# Editing an antibody Fv against Csx16

The starting design is an antibody Fv modelled with both chains resting on the CRISPR-associated protein Csx16 from Betaproteobacteria. None of the designs here was made or assayed, so every structure and binding effect is a prediction.

Target sequence: MTTYFVSRHTGAIEWIKQQPQWQIDEFTQHLDVTRIQAGDMVLGTLPLHLAAEVCSRGAKFYFGAVLD

Starting design: VH: EVHLLESGGNLVQPGGSLRLSCAASGFTLSGYIMSWVRQAPGKGLEWVSGVEEVFGEIDYADAVKGRFTITRDNSKNTLYLQMNSLRAEDTAIYYCAKQDLFPPPNVDDSWGQGTLVTVSS VL: DIQMTQSPSSLSASVGDRVTITCQASQDIVQQLAWYQQKPGKAPELRIYDADNLGTGVPSRFSGSGSGTDFTFTISSLQPEDIATYYCQQYVLLRWTFGPGTKVDIK

Modelled complex:
């Protein structure tokens, strides 16, 4: 299981690093959805179609999507 | 213990203004999605506005955009809704709601008991 | 905006009956769907989150399922204290939308 944090927002990155309940394996500004495997987790913000693609690959997505 | 307490609801005339407050205890506002949700008498739930500080997102329902402003004061751990140009259709109980930004591993979504806003001549 | 619909709008059932409520989203919301219970004069209370997870302290007779656009909420054995209106809610967007609600009564 790999946990990705997807954001360009430096404040969000600093905030998640201070949360002991989350262990982030990879920080990225642009998620390469082709790397997503079943059981992975994606935290942050994505366009809705990419959030759906993440989940179609067997991963979970959390926070918020934006409409395409 | 998480607790949300809304206040500031009142009877006002059309065109009037009110400011609602939601005092939070047991958690800090930063790190959660904070929203105002209203319910007109005998009707369903209608989202009004939401804010989260981590990614800096704020949004409003189309029906209130330009008239309502959501703000927060982290020093008082309090969420506000400034309501201007009130209309009869804004009559509702207004709830303050908290949602985890990343729900697992512990989901503890909470709502206050609401504050009544009546807009009537 | 993402539109949410629910079916049925109301139902009556006997204590011990299995109750099923459905919710449909106008767009793919993955599994970011919650079910809320609201009793008259009270604030809504979370029952199910992420489509199929019980909220903290929620009795095991409540369950949820679904992904994408079609979701189901089930009470396996209806109890008198389950009389309420039930709402589904998407939270894939910051701008939440709720279903119109399903009123559940005891015969």
């Amino acid at each position: 299981m790999t946990t990705y944090f997807v954001s360009r927002h430096t404040g969000a990155i600093e905030w998640i690093k201070q949360q002991p309940q989350w262990q982030i394996d990879e920080f990225t500004q642009h998620l390469d959805v082709t790397r997503i495997q079943a059981g992975d987790m994606v935290l942050g913000t994505l366009p809705l179609h990419l959030a759906a693609e993440v989940c179609s690959r067997g991963a979970k997505f959390y926070f918020g999507a934006v409409l395409d | 213990e998480v607790h949300l307490l809304e206040s500031g609801g009142n009877l006002v005339q059309p065109g009037g203004s009110l400011r609602l407050s939601c005092a939070a205890s047991g958690f800090t506002l930063s790190g959660y999605i904070m929203s105002w949700v209203r319910q007109a008498p005998g009707k369903g739930l209608e989202w009004v506005s939401g804010v989260e500080e981590v990614f800096g997102e704020i949004d409003y329902a189309d029906a209130v955009k330009g008239r309502f402003t959501i703000t927060r004061d982290n020093s008082k751990n309090t969420l506000y809704l400034q309501m201007n140009s009130l209309r009869a259709e804004d009559t509702a109980i207004y709830y303050c709601a908290k949602q985890d930004l990343f729900p697992p591993p512990n989901v503890d979504d909470s709502w206050g008991q609401g504050t009544l806003v009546t807009v009537s001549s | 905006d993402i539109q949410m619909t629910q079916s049925p709008s109301s139902l009556s059932a006997s204590v011990g009956d299995r109750v099923t409520i459905t919710c449909q989203a106008s767009q793919d919301i993955v599994q970011q769907l919650a079910w809320y219970q609201q009793k008259p004069g009270k604030a809504p209370e979370l029952r199910i989150y992420d489509a199929d997870n019980l909220g903290t302290g929620v009795p095991s007779r409540f369950s949820g399922s679904g992904s994408g656009t079609d979701f189901t909420f089930t009470i396996s054995s209806l109890q008198p204290e389950d009389i309420a209106t039930y709402y589904c809610q998407q939270y894939v967007l910051l701008r939440w939308t709720f279903g119109p609600g399903t009123k559940v009564d005891i015969k």

Numbering is sequential along each chain and follows no antibody scheme. Heavy-chain Phe55, in CDR-H2, and Phe102, in CDR-H3, cover a largely nonpolar surface around target Phe5 and Phe63. In the light chain, CDR-L1 lies against the helix bearing target Ala52 and Cys55, CDR-L2 hydrogen-bonds to target Tyr62, and CDR-L3 runs beside target Ala65 to Leu67.

Each round edits the best design so far, called the parent, and is compared with it.

## CDR-H2 and the light-chain loops

Q: What is the predicted binding consequence of heavy-chain V54L + light-chain L93G?

A: Decline. In the parent, heavy-chain Val54 sits against target Ala12 and Trp15, and light-chain Leu93 lies along target Ala65, Val66 and Leu67. The variant cannot be placed reliably on the target, so its contacts are unknown. Crowding by the larger leucine and packing lost with glycine are both plausible causes.

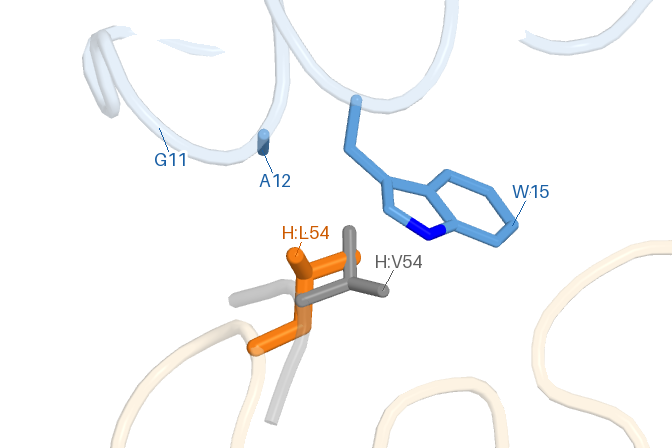
Heavy-chain V54L beside target Gly11, Ala12 and Trp15, with the old side chain gray, the new one orange and target residues blue. In every panel, a dashed line is a polar contact in that particular model; some don't hold up in repeat predictions, and the text doesn't count them.

Q: Is light-chain D28V a good or a bad idea for binding?

A: A good idea: predicted affinity rises, and this becomes the parent. Valine only grazes target Leu48 and Ala52, as aspartate does. Nearby, however, light-chain Val30 gains contact with target Ala51, and light-chain Gln31 hydrogen-bonds to the backbone of target Phe61. Removing a charge beside a nonpolar helix may help the loop settle.

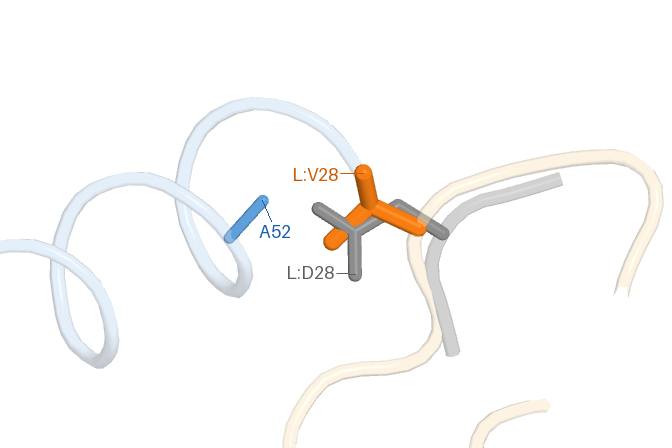
Light-chain D28V beside target Ala52.

Q: Which way is binding expected to move with heavy-chain F55W + light-chain L93K?

A: Steeply downward. Tryptophan keeps most of the phenylalanine's contacts, reaches target His9 and hydrogen-bonds to target Ser7. Lysine gives up the leucine's hold on target Ala65 to Leu67 and merely brushes the strand. Heavy-chain Glu57 also loosens from target Phe63, as does light-chain Val92 from target Leu48. A charged side chain probably suits this nonpolar stretch poorly, though the bulkier ring could share the blame.

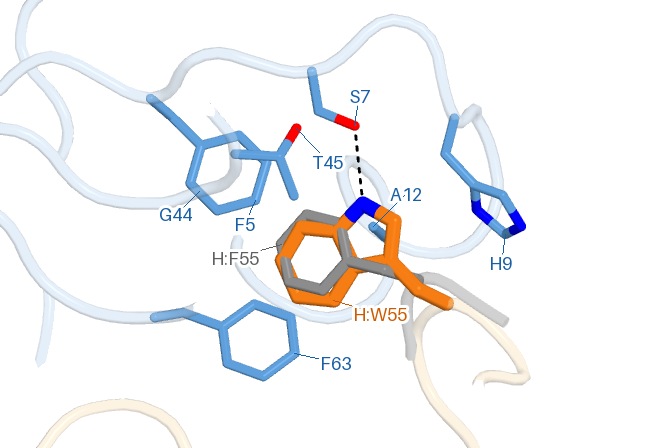
Heavy-chain F55W among target Phe5, Ser7, His9 and Phe63.

Q: What verdict describes the modelled binding effect of heavy-chain E52V + G56D?

A: Improvement, and both edits carry forward. Heavy-chain Val52 meets target Phe63 as glutamate does, but with an uncharged surface. Heavy-chain Asp56 rests against target His9 and hydrogen-bonds to it, where glycine has no lasting contact. Heavy-chain Leu101 gains target Trp15, while heavy-chain Phe55 and Glu57 loosen from target Ser7 and Phe63, respectively. Either edit, or both, could supply the gain.

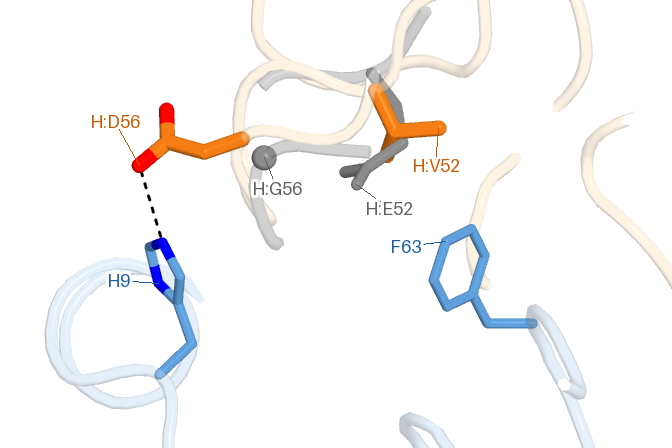
Heavy-chain E52V + G56D with target His9 and Phe63.

Q: Heavy-chain V52S: good idea or bad idea?

A: Bad idea; predicted binding drops, and valine stays. Serine scarcely reaches target Phe63, probably because it lacks the branched bulk that valine lays against the ring.

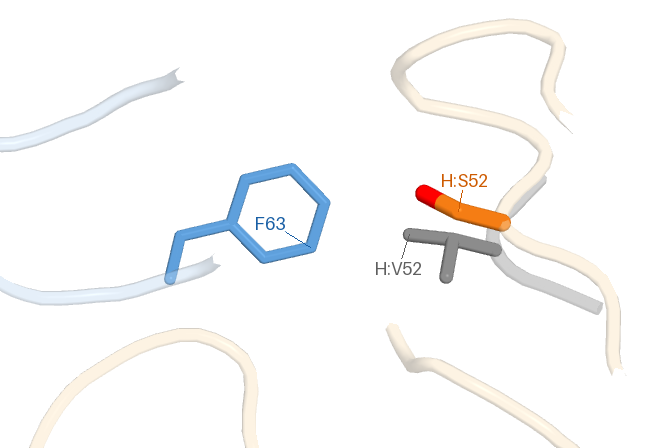
Heavy-chain V52S beside target Phe63.

Q: In which direction does computed binding go with heavy-chain F55L?

A: Far downward. The phenylalanine spans target Phe5, Ala12, Gly44, Thr45 and Phe63. Leucine keeps only Phe63 of these and leans on target His9, adding a backbone hydrogen bond. Heavy-chain Ile33, Val54 and Asp56 lose packing too. This pocket seems to need the reach and flat face of a ring.

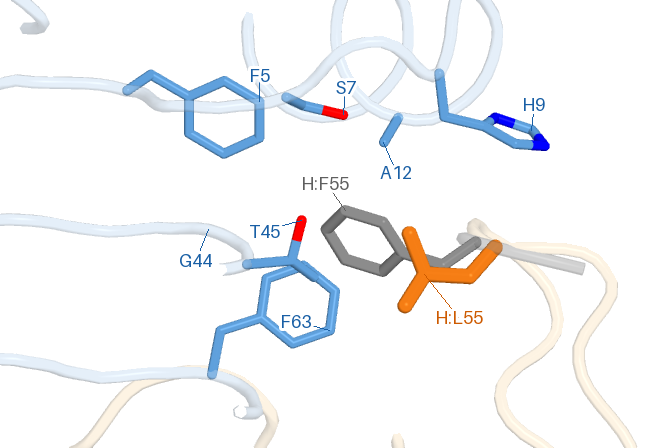
Heavy-chain F55L among target Phe5, His9, Ala12 and Phe63.

Q: What does light-chain V30T do to predicted binding?

A: Improvement, so threonine joins the parent. It keeps valine's contacts with target Ala51 and Cys55 and adds target Phe61. Light-chain Gln27, Gln31 and Gln32 also come to rest on target Leu48, Lys60 and Phe61, respectively. Threonine has nearly valine's shape and its hydroxyl shows no hydrogen bond to the target, so the benefit may come from a better-seated loop.

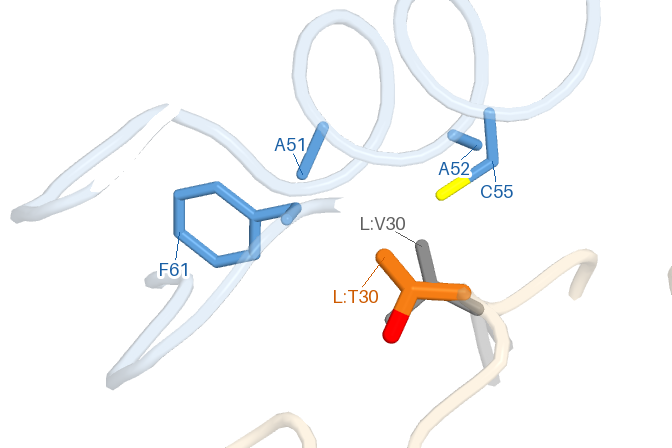
Light-chain V30T with target Ala51, Ala52, Cys55 and Phe61.

## The target's aromatic patch and the helix under CDR-L1

Q: Is heavy-chain G31D good or bad for binding?

A: Neither, really. Predicted binding holds steady, and the edit is not kept. Glycine only skims target Trp15, whereas aspartate lies against it and forms a hydrogen bond. That bond may simply repay the cost of taking water away from the carboxylate.

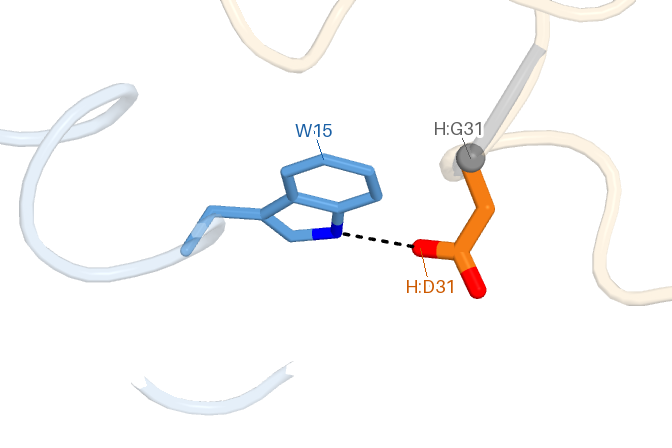
Heavy-chain G31D beside target Trp15.

Q: Where does modelled binding head with heavy-chain V52L + P103L?

A: Sharply downward. Heavy-chain Leu52 has no stable contact with target Phe63 despite being longer than valine, and heavy-chain Leu103 trades target Tyr62 for Trp22. New contacts from light-chain Ile2 and Val28 to the target helix do not compensate. Leucine may fit badly in CDR-H2, or CDR-H3 may need proline's stiffness; this round cannot separate the two.

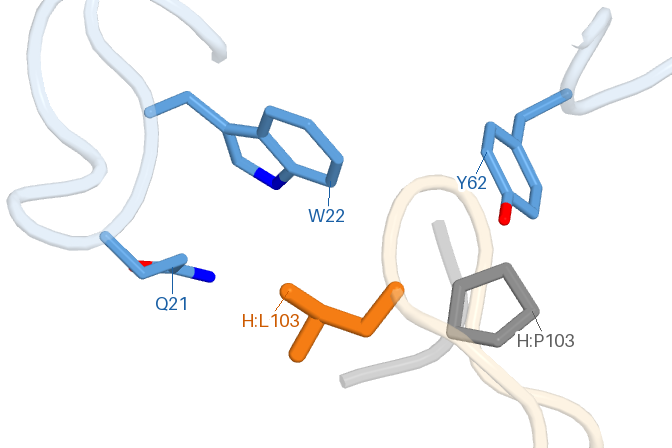
Heavy-chain P103L with target Gln21, Trp22 and Tyr62.

Q: What binding change is predicted for light-chain I29M?

A: None, and isoleucine stays. Both side chains make only glancing contact with target Leu48 and Ala52. Light-chain Ile2 picks up target Leu48 as light-chain Val92 lets go of it, which may be an even exchange.

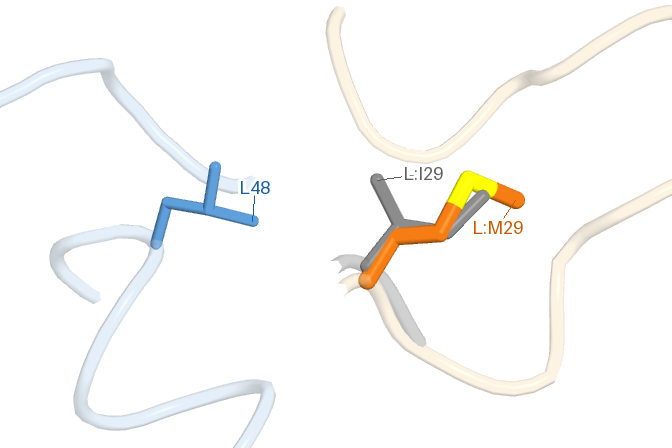
Light-chain I29M beside target Leu48.

Q: How about heavy-chain F55G: a good idea or a bad one?

A: A very bad one; computed binding falls a long way. Glycine vacates the pocket around target Phe5 and Phe63 and just brushes target His9. Heavy-chain Ile33 loses target Phe63, and heavy-chain Asp56 loses its hydrogen bond to target His9. The ring appears both to fill the pocket and to steady its neighbours.

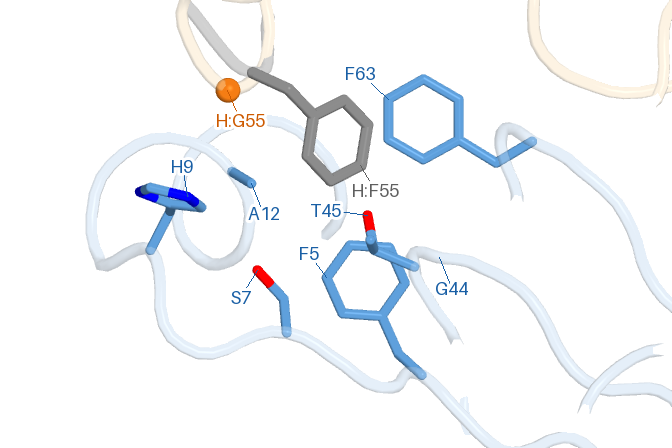
Heavy-chain F55G among target Phe5, His9, Ala12 and Phe63.

Q: Which way does light-chain T30P move predicted binding?

A: Downward. Proline keeps target Ala51 and Cys55 but loses Phe61, although light-chain Ile2 gains target Leu48. Valine at this position also lacks the Phe61 contact, which suggests that it is part of threonine's advantage. Proline may additionally constrain the loop's backbone.

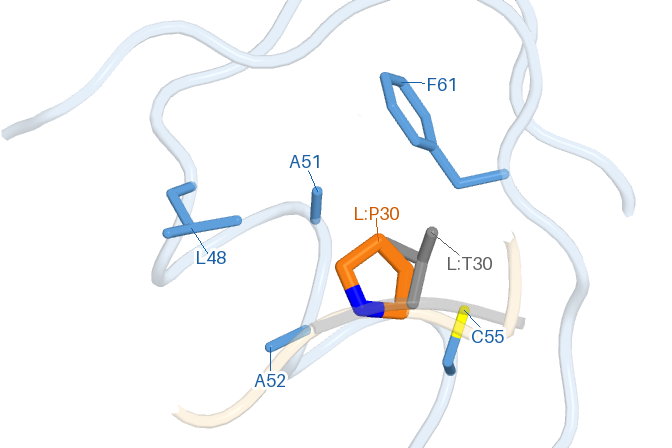
Light-chain T30P with target Leu48, Ala51, Cys55 and Phe61.

## Along the target strand from Lys60 to Phe63

Q: What verdict sums up the expected binding effect of heavy-chain E57D + light-chain D50L?

A: Decline. The shorter heavy-chain Asp57 loses glutamate's faint contact with target Thr45 and Phe63. Light-chain Leu50 still touches target Tyr62 but cannot make aspartate's hydrogen bond, and light-chain Gln31 and Gln32 lose their packing against target Lys60 and Phe61. The missing bond is a plausible cause, though neither edit is tried alone.

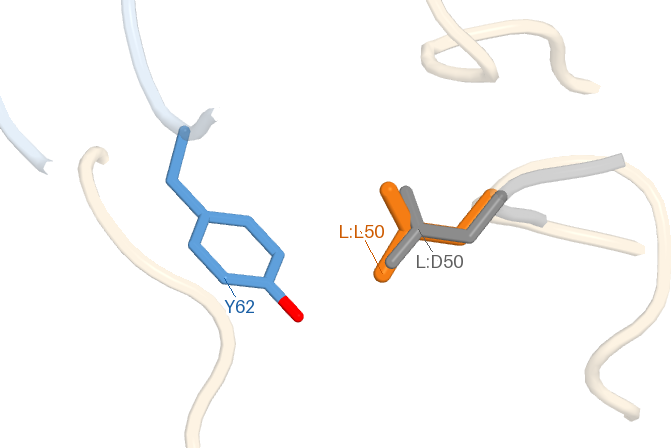
Light-chain D50L beside target Tyr62.

Q: Now that the parent carries light-chain Thr30, is heavy-chain F55L a good or a bad idea?

A: A bad idea again, with a large drop in predicted binding. Leucine keeps target Phe63 and engages His9, including through a backbone hydrogen bond, but abandons the rest of the pocket. Heavy-chain Ile33, Val54 and Phe102 lose target Phe63, Ala12 and Tyr62, respectively. New contacts from heavy-chain Val54 to target Phe63 and from light-chain Ile2 to target Leu48 do not rescue it.

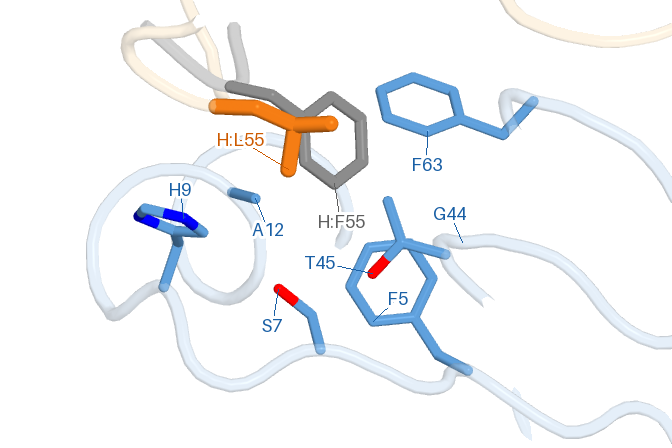
Heavy-chain F55L among target Phe5, His9, Gly44, Thr45 and Phe63.

Q: Which direction does computed binding take with heavy-chain F102I + light-chain Q31M?

A: Downward. Isoleucine retains target Trp22, Leu43 and Tyr62 but misses Phe5, Trp15, Ile16 and Phe63, all of which the ring reaches. Methionine only grazes target Cys55, giving up glutamine's contact with target Lys60 and its hydrogen bond to the Phe61 backbone. Both the lost aromatic surface and the lost amide could contribute.

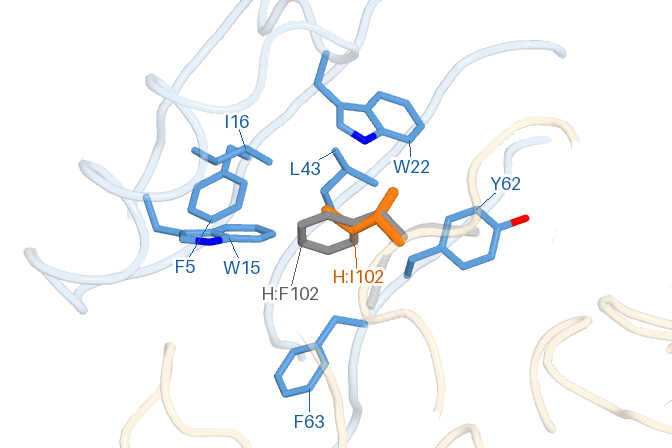
Heavy-chain F102I among target Phe5, Trp15, Trp22, Leu43, Tyr62 and Phe63.

Q: Briefly, what is the predicted binding consequence of heavy-chain V54Y + F102H?

A: Steep decline. Tyrosine keeps target Trp15 but loses Ala12. Histidine touches target Phe63 and hydrogen-bonds to its backbone, yet forfeits the rest of the phenylalanine's pocket. Heavy-chain Ile33 and Val52 also come off target Phe63, and heavy-chain Phe55 off target Phe5. A polar ring probably suits this greasy site poorly, and the bulky tyrosine may displace CDR-H2 as well.

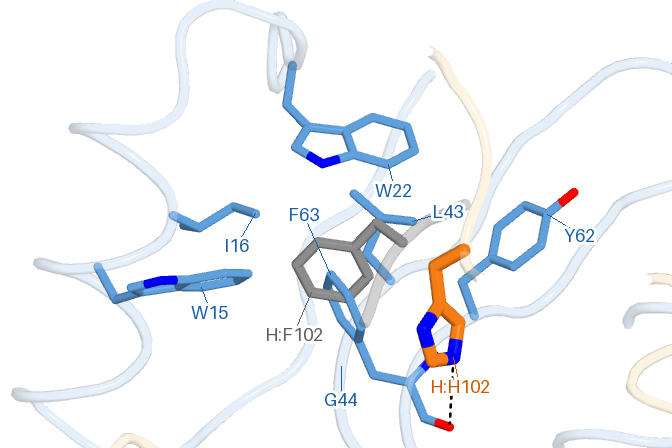
Heavy-chain F102H among target Trp15, Trp22, Leu43, Tyr62 and Phe63.

Q: Light-chain N53D: good or bad for binding?

A: Neither; modelled binding stays about level, and asparagine remains. Aspartate turns a faint contact with target Lys60 into a salt bridge. Such pairs often add little when water competes for both charges, which may be the case here.

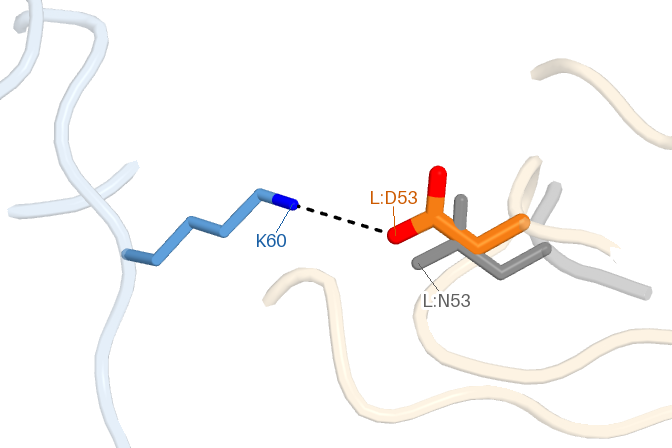
Light-chain N53D beside target Lys60.

Q: Where does predicted binding go with heavy-chain V52T?

A: Nowhere much; it stays flat, and the parent keeps valine. Threonine rests against target Phe63 just as valine does. Since serine fares worse, a compact beta-branched shape seems to matter more here than the absence of a hydroxyl.

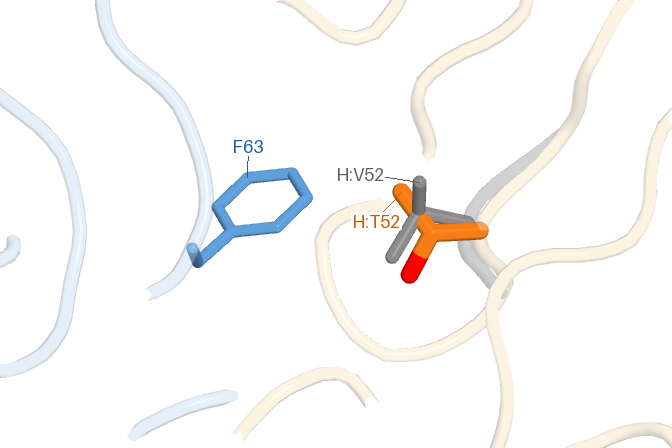
Heavy-chain V52T beside target Phe63.

## The whole interface

The best design carries heavy-chain E52V + G56D and light-chain D28V + V30T. It is predicted to bind far better than the starting design, and its interface is modelled with confidence.

Final design: VH: EVHLLESGGNLVQPGGSLRLSCAASGFTLSGYIMSWVRQAPGKGLEWVSGVVEVFDEIDYADAVKGRFTITRDNSKNTLYLQMNSLRAEDTAIYYCAKQDLFPPPNVDDSWGQGTLVTVSS VL: DIQMTQSPSSLSASVGDRVTITCQASQVITQQLAWYQQKPGKAPELRIYDADNLGTGVPSRFSGSGSGTDFTFTISSLQPEDIATYYCQQYVLLRWTFGPGTKVDIK

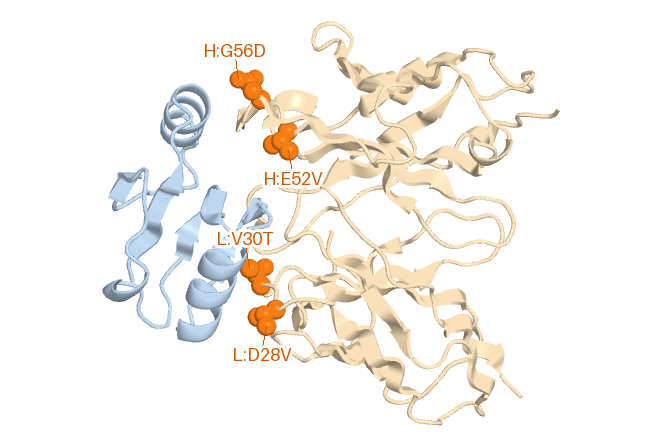
The final complex, with the target pale blue, the binder pale orange and the side chains that differ from the start as orange spheres.

The predictions favor phenylalanines at heavy-chain 55 and 102, filling the nonpolar pockets around target Phe5 and Phe63. The case is firmest at 55, where leucine or glycine alone is very costly; replacements at 102 fare worse too, but only appear alongside other edits. Beside these rings, the models favor valine or threonine at heavy-chain 52. Heavy-chain Asp56 offers a hydrogen bond to target His9, though its own contribution is never isolated.

On the light chain, the predictions prefer valine to aspartate at 28, and threonine to valine or proline at 30. The best design also keeps hydrogen bonds from light-chain Gln31, Gln32 and Val92 to the target backbone and from light-chain Asp50 to target Tyr62, with nonpolar light-chain Leu93 along target Ala65 to Leu67.

The predictions argue against shrinking the aromatic anchors and, less certainly, against removing those hydrogen bonds or replacing light-chain Leu93 or heavy-chain Pro103. An extra polar bond to target Trp15 or Lys60 brings no clear predicted gain, and in no round does a new hydrogen bond make up for an emptied pocket.